Client: My target is a Nudix hydrolase domain-containing protein: MQKIRAKAVCLFRNDGKILLAEGYDPIKDEHYVLPLGGGIEFGESSQAAAEREVQEEISAATSDFSLLGVSENIFSCNGKPGHEIVFVYEARFQDELLYQQDIIHGIETNGVPIVTRWFDIDLLRSGEINFYPHGIVDMI

The starting minibinder is: SRLEELDDIFDGLFKAIRKASRDQLKLIQKNAPPEEQEKEIEELAEMARYVVKEMEDLKDSLEAEIIELENQ

A model of the two together, with the target as the first chain:
Amino acid sequence: MQKIRAKAVCLFRNDGKILLAEGYDPIKDEHYVLPLGGGIEFGESSQAAAEREVQEEISAATSDFSLLGVSENIFSCNGKPGHEIVFVYEARFQDELLYQQDIIHGIETNGVPIVTRWFDIDLLRSGEINFYPHGIVDMI
Amino acid sequence: SRLEELDDIFDGLFKAIRKASRDQLKLIQKNAPPEEQEKEIEELAEMARYVVKEMEDLKDSLEAEIIELENQ
């Protein structure tokens, strides 16, 4: 069944950088980066979903949420259509020590371990890094 | 619907995988020597990717069968 999915993601700023998870698409042979976040559950606000997903993915408490914008993603992956509405938040980690870590390990919603790193915003804007979803680059 | 029921079942299974992965990650970070941690985390990630891939493929296969049966 084809569905429009609602997702919420969260950006964390650190001295001209933002925290992103690293991924690899073996079909495209492509490395990419994306913000932490995931699906909005029934009865859950987009802000609550962003907070919950960050807690679940990297065990980090957050505060000071601000909605940066909404991105619409319509795509095809492995011959299957995808359609997402993505609420993009900015927030702060409550644990200030996280801003001093070069790597923060986590677990994706589906259970796969991930690596997150701080990426230079100017480099992300240059287009040299595959930064998904594409609409977010205009919000950083 | 049957597709909604399938989705709920797999959501539960993925949450279980997530818990297992998180528990193992914590054990690696707590107990492994620093020079071994990245290797052990990579091994965990490889195993998790395999399991997740197999489960996603199974979910897709079952979805396709349900859709086909409903169109008969």
């Amino acid at each position: 069944m084809q569905k429009i999915r609602a997702k919420a993601v969260c950006l964390f700023r650190n001295d001209g950088k933002i925290l992103l998870a690293e991924g690899y698409d073996p079909i495209k042979d492509e490395h990419y980066v994306l913000p932490l976040g995931g699906g909005i559950e029934f009865g859950e606000s987009s802000q609550a979903a962003a907070e919950r997903e960050v807690q679940e993915e990297i065990s980090a408490a957050t505060s000071d949420f601000s909605l940066l914008g909404v991105s619409e993603n319509i795509f095809s992956c492995n011959g299957k259509p995808g359609h997402e509405i993505v609420f993009v938040y900015e927030a702060r980690f409550q644990d200030e020590l996280l801003y001093q870590q070069d790597i923060i390990h986590g677990i994706e919603t589906n259970g796969v371990p991930i690596v997150t790193r701080w990426f230079d915003i100017d480099l992300l804007r240059s287009g040299e890094i595959n930064f998904y979803p594409h609409g977010i680059v205009d919000m950083i | 619907s049957r597709l909604e029921e399938l989705d709920d079942i797999f959501d539960g299974l993925f949450k279980a995988i997530r818990k297992a992965s998180r528990d193992q990650l914590k054990l690696i970070q707590k107990n492994a020597p620093p020079e071994e941690q990245e290797k052990e985390i990579e091994e965990l990630a490889e195993m998790a990717r395999y399991v997740v891939k197999e489960m996603e493929d199974l979910k897709d296969s079952l979805e396709a069968e349900i859709i086909e049966l409903e169109n008969q």

Consultant: The structures are computed, so every binding effect here is a prediction, not a measurement.

Client: True or false: the L44I+A45P+D60E mutant and the starting design bind about equally.

Consultant: False; it is predicted to bind worse. Binder L44 and A45 originally pack against target P113, and D60 forms a salt bridge with target K80. The mutant has no reliable pose. Proline may disrupt the second helix, but the substitutions cannot be judged separately.

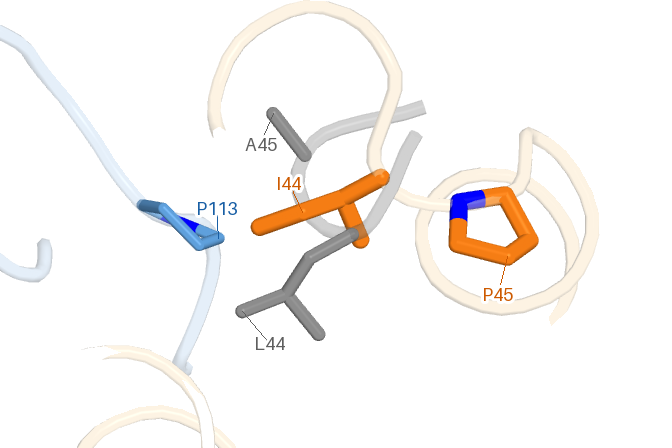
L44I+A45P near target P113, with old side chains gray, new ones orange and target residues blue. These views use one predicted model apiece and draw its polar contacts as dashes; the text follows the consensus of the predictions, so the two can differ.

Client: Assume I17V+L44K+E56K is introduced. Is binding predicted to drop?

Consultant: Yes, it is. Binder I17 only grazes target N110 and G111, and the binder's E56 grazes N110. Lysine at 44 could suit the nonpolar ring of target P113 poorly, though without a dependable pose the cause stays open.

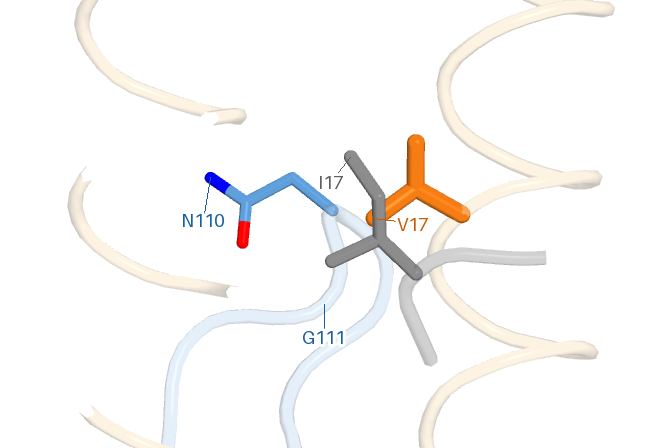
I17V beside target N110 and G111.

Client: Does F14E+E38D+A48N strengthen binding?

Consultant: No, modelled binding weakens. In the starting design, F14 rests on target N110, E38 hydrogen-bonds to target H105, and A48 meets target P113. Making two nonpolar contacts polar and shortening a hydrogen-bonding side chain could each hurt; the mutant's placement is too uncertain to tell.

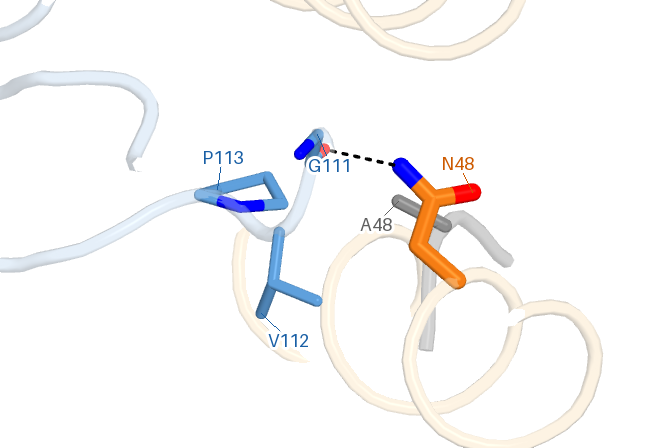
A48N beside target G111, V112 and P113.

Client: I'm planning S21N. What happens to binding?

Consultant: It is expected to decrease. Binder S21 sits against target I107 and hydrogen-bonds to the G111 backbone. With asparagine, no convincing pose emerges, suggesting little room for a larger polar group.

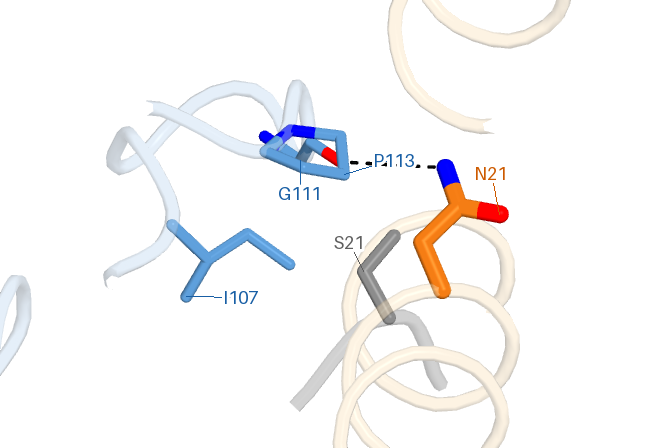
S21N among target I107, G111 and P113.

Client: Can I order L25A without losing binding?

Consultant: No, predicted binding drops. L25, on the first helix, lies across target H105, G106 and I107. Alanine probably cannot cover that stretch of strand, and the pose becomes uncertain.

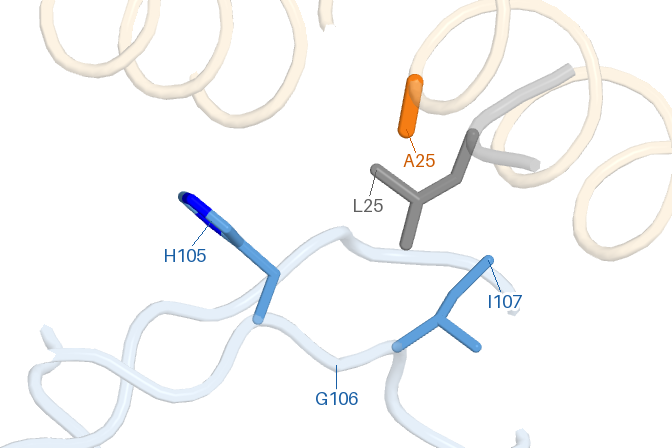
L25A against target H105, G106 and I107.

Client: Does D60E alone bind more tightly or more loosely than the starting design?

Consultant: Neither; computed binding is about the same. The longer acid keeps the salt bridge to target K80, although binder R18 loses contact with target I107. This points to the first mutant's other substitutions as its likelier problem. The starting design remains the current lead.

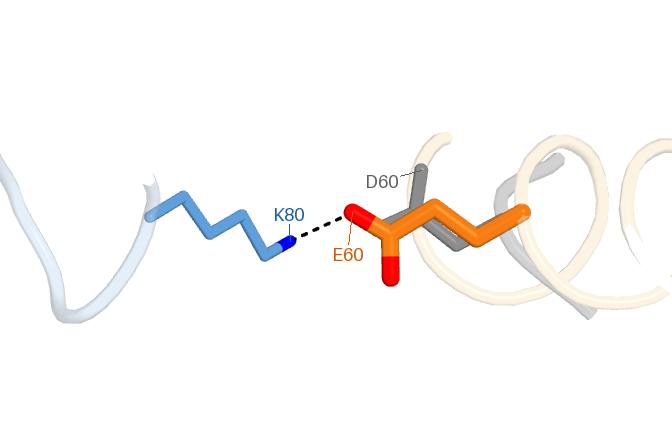
D60E beside target K80.

Client: True or false: I17F and the current lead bind about equally.

Consultant: False; I17F is predicted to bind better. Where isoleucine merely brushes target N110 and G111, phenylalanine packs against G111, as binder S21 now does too. Glycine leaves its backbone exposed, plausibly a good surface for a flat ring. The gain comes despite binder R18 approaching the like-charged target R52. I17F becomes the current lead.

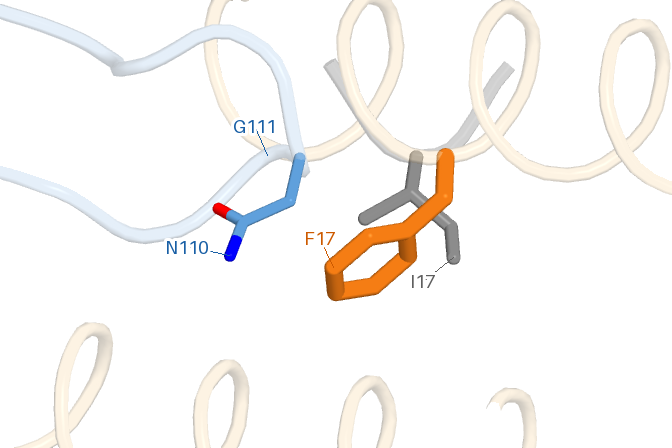
I17F beside target N110 and G111.

Client: Assume L25F is added. Is binding predicted to drop?

Consultant: Yes, sharply. Phenylalanine keeps target H105 but loses G106 and I107. Binder F14 also leaves target N110, and K15 loses its salt bridge to target E41. Taken with L25A, this suggests the site needs leucine's size and shape.

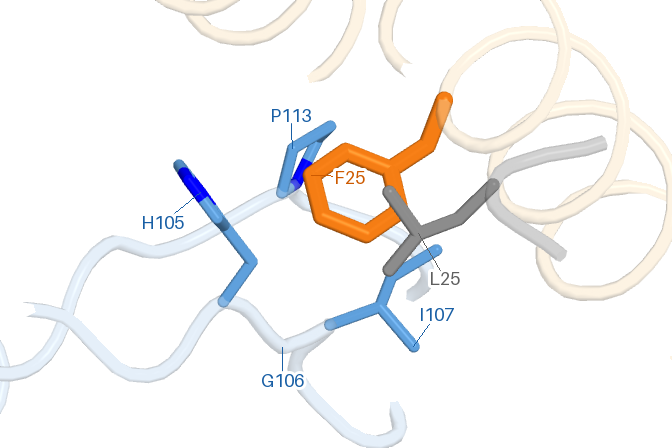
L25F near target H105, G106, I107 and P113.

Client: Does V52A bring stronger binding than the current lead?

Consultant: No, the predictions roughly match. Alanine on the second helix keeps target N110 and gives up V112. Meanwhile binder R18 gains packing on target E56 and E108 and a hydrogen bond to the I107 backbone, perhaps compensating. The current lead keeps valine.

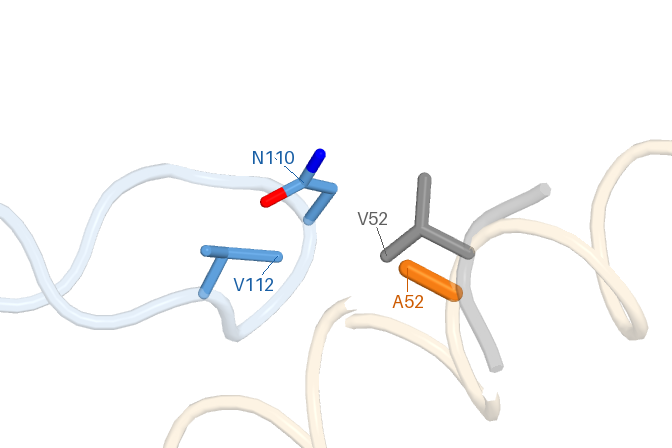
V52A beside target N110 and V112.

Client: I'm planning E4Q+D7S+D60S. What happens?

Consultant: Modelled binding decreases. Binder E4 and D7 lightly touch target M1 and K3, while D60 pairs with target K80. None of the neutral replacements holds a steady contact, and the binder's F14 and K15 contacts lapse too. Losing acids near target lysines may matter, but no single substitution is isolated.

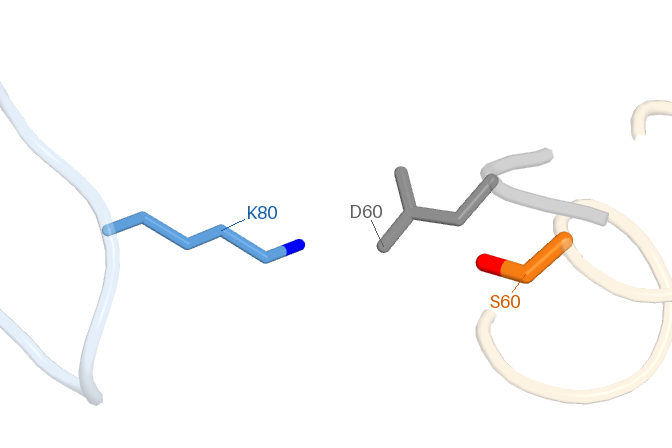
D60S near target K80.

Client: Can I order S21T+L44F+R49Q without losing binding?

Consultant: No, expect a large drop. T21 keeps its hydrogen bond to the target G111 backbone but loses I107. F44 and Q49 still meet target P113 and V112, while binder R18 gains contacts and K15 and R22 lose some. Crowding is possible, but the contacts do not explain so large a loss.

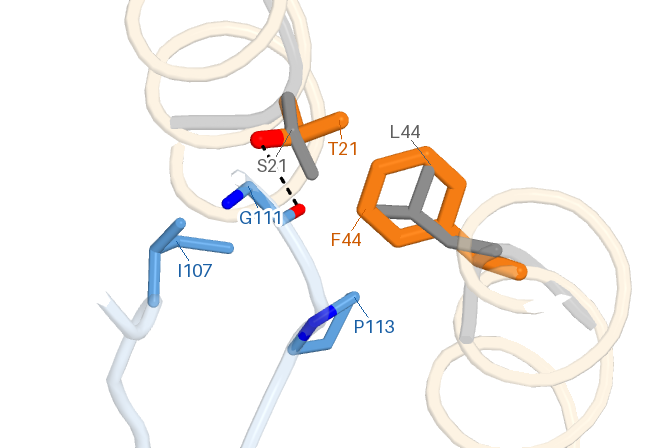
S21T+L44F near target I107, G111 and P113.

Client: Does F17Y+I41Q+A45E bind more tightly or more loosely than the current lead?

Consultant: Much more loosely, by prediction. Binder F17, I41 and A45 pack against target G111, H105 and P113, respectively. Each substitution adds polarity, and burying unpaired polar groups is costly. That is only a plausible reason, since the mutant lacks a trustworthy pose.

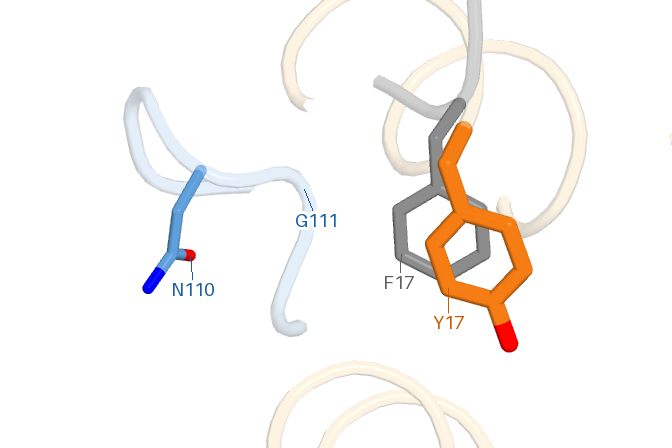
F17Y near target N110 and G111, with the mutant laid onto the earlier design's pose.

Client: True or false: R18Q+Q24K+N31Y and the current lead bind about equally.

Consultant: True, in the model. Binder R18 forms salt bridges with target E53 and E56 but lies near R52. Glutamine gives up both attraction and repulsion, hydrogen-bonding instead to the backbone of target I107 and E108, possibly an even trade. Binder positions 24 and 31 have no steady contact before or after. The current lead stands.

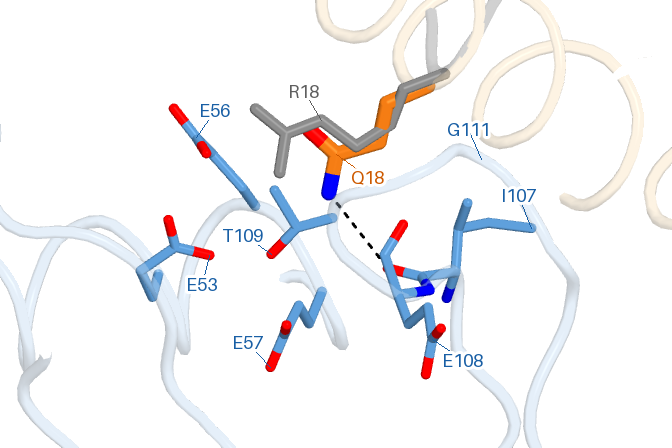
R18Q among target E53, E56, E57, I107, E108, T109 and G111.

Client: Assume A48G is introduced. Is binding predicted to drop?

Consultant: Yes, steeply. In the current lead, A48 packs against target V112. Glycine removes that methyl group and tends to destabilize helices; either could explain why no credible pose remains.

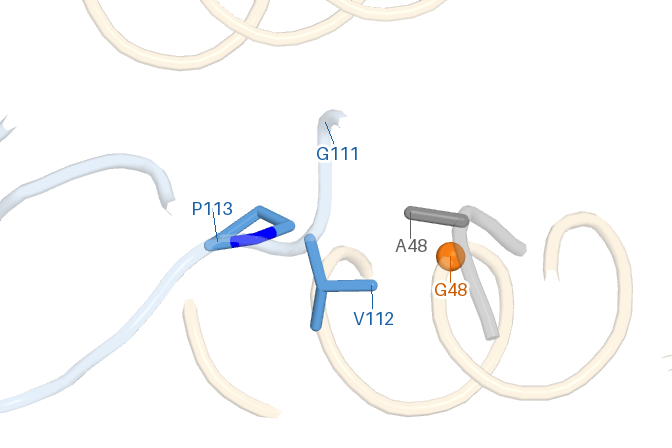
A48G beside target G111, V112 and P113.

Client: Does R22N strengthen binding?

Consultant: No, computed binding stays about level. Binder R22 packs against target E56 and I107 and hydrogen-bonds to the E56 backbone. Asparagine keeps only I107, and the binder's F14 and K15 contacts lapse, but R18 takes over the hydrogen bond. Arginine seems dispensable here, though the current lead is unchanged.

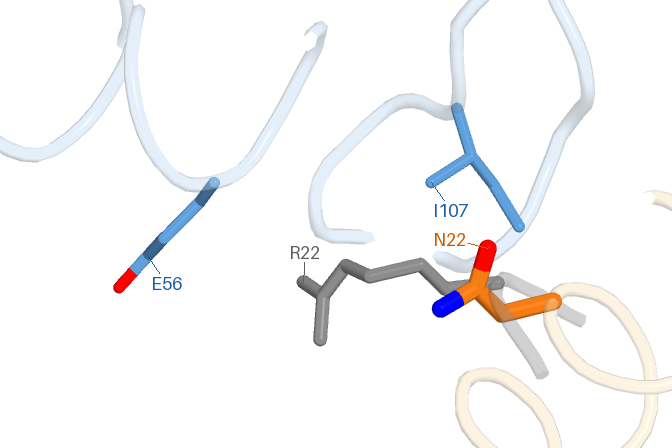
R22N near target E56 and I107.

Client: I'm planning R18Q+R22M+V52A. What happens to binding?

Consultant: It is predicted to increase, so all three are carried forward. Q18 again trades salt bridges for hydrogen bonds to the target's I107 and E108 backbone. M22 leaves target E56 and spreads over E57, I58, G106 and I107, while A52 keeps N110 without V112. Binder K15 gains a salt bridge to target E56, albeit near R52, and K26 hydrogen-bonds to target S59. Methionine's flexible, nonpolar chain may drive the gain, but R22M never appears alone.

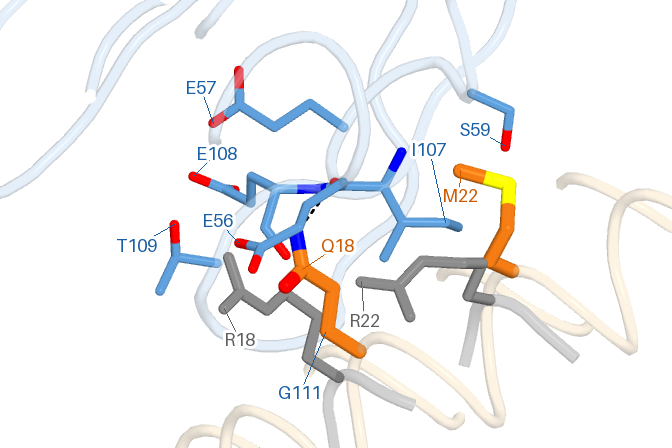
R18Q+R22M among target E56, E57, S59, I107, E108, T109 and G111.

Client: Which design is best overall?

Consultant: I17F+R18Q+R22M+V52A, with a confidently modelled interface and far better predicted binding than the start: SRLEELDDIFDGLFKAFQKASMDQLKLIQKNAPPEEQEKEIEELAEMARYVAKEMEDLKDSLEAEIIELENQ

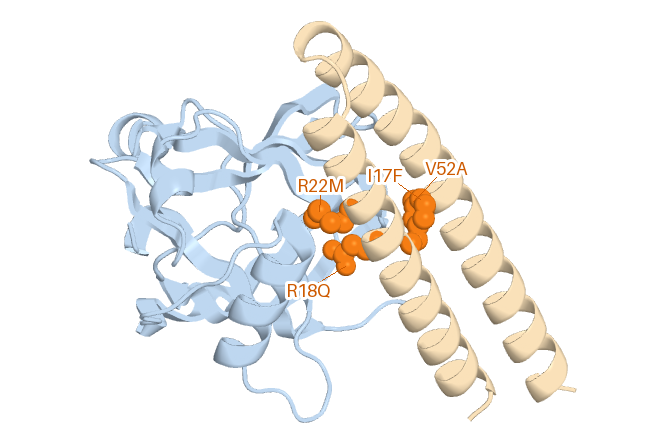
The final complex, with the target pale blue, the binder pale orange and side chains that differ from the start as orange spheres.

Client: What does this target want from a binder?

Consultant: The predictions favor close packing along target H105 through P113. On the binder's first helix, that means phenylalanine at 17 against G111, a small serine at 21 bonding to its backbone, and leucine at 25. Glutamine at 18 and methionine at 22 are favored as a set with alanine at 52.

On the second helix, alanine at 48 has the clearest support. Keeping I41, L44 and A45 nonpolar also looks prudent, though that evidence comes from combined substitutions. At 60, either acid can pair with target K80.

The predictions argue against asparagine at 21, alanine or phenylalanine at 25, and glycine at 48. More tentatively, they discourage proline within the helix, polar groups on the packing face, and stripping the binder's peripheral acids.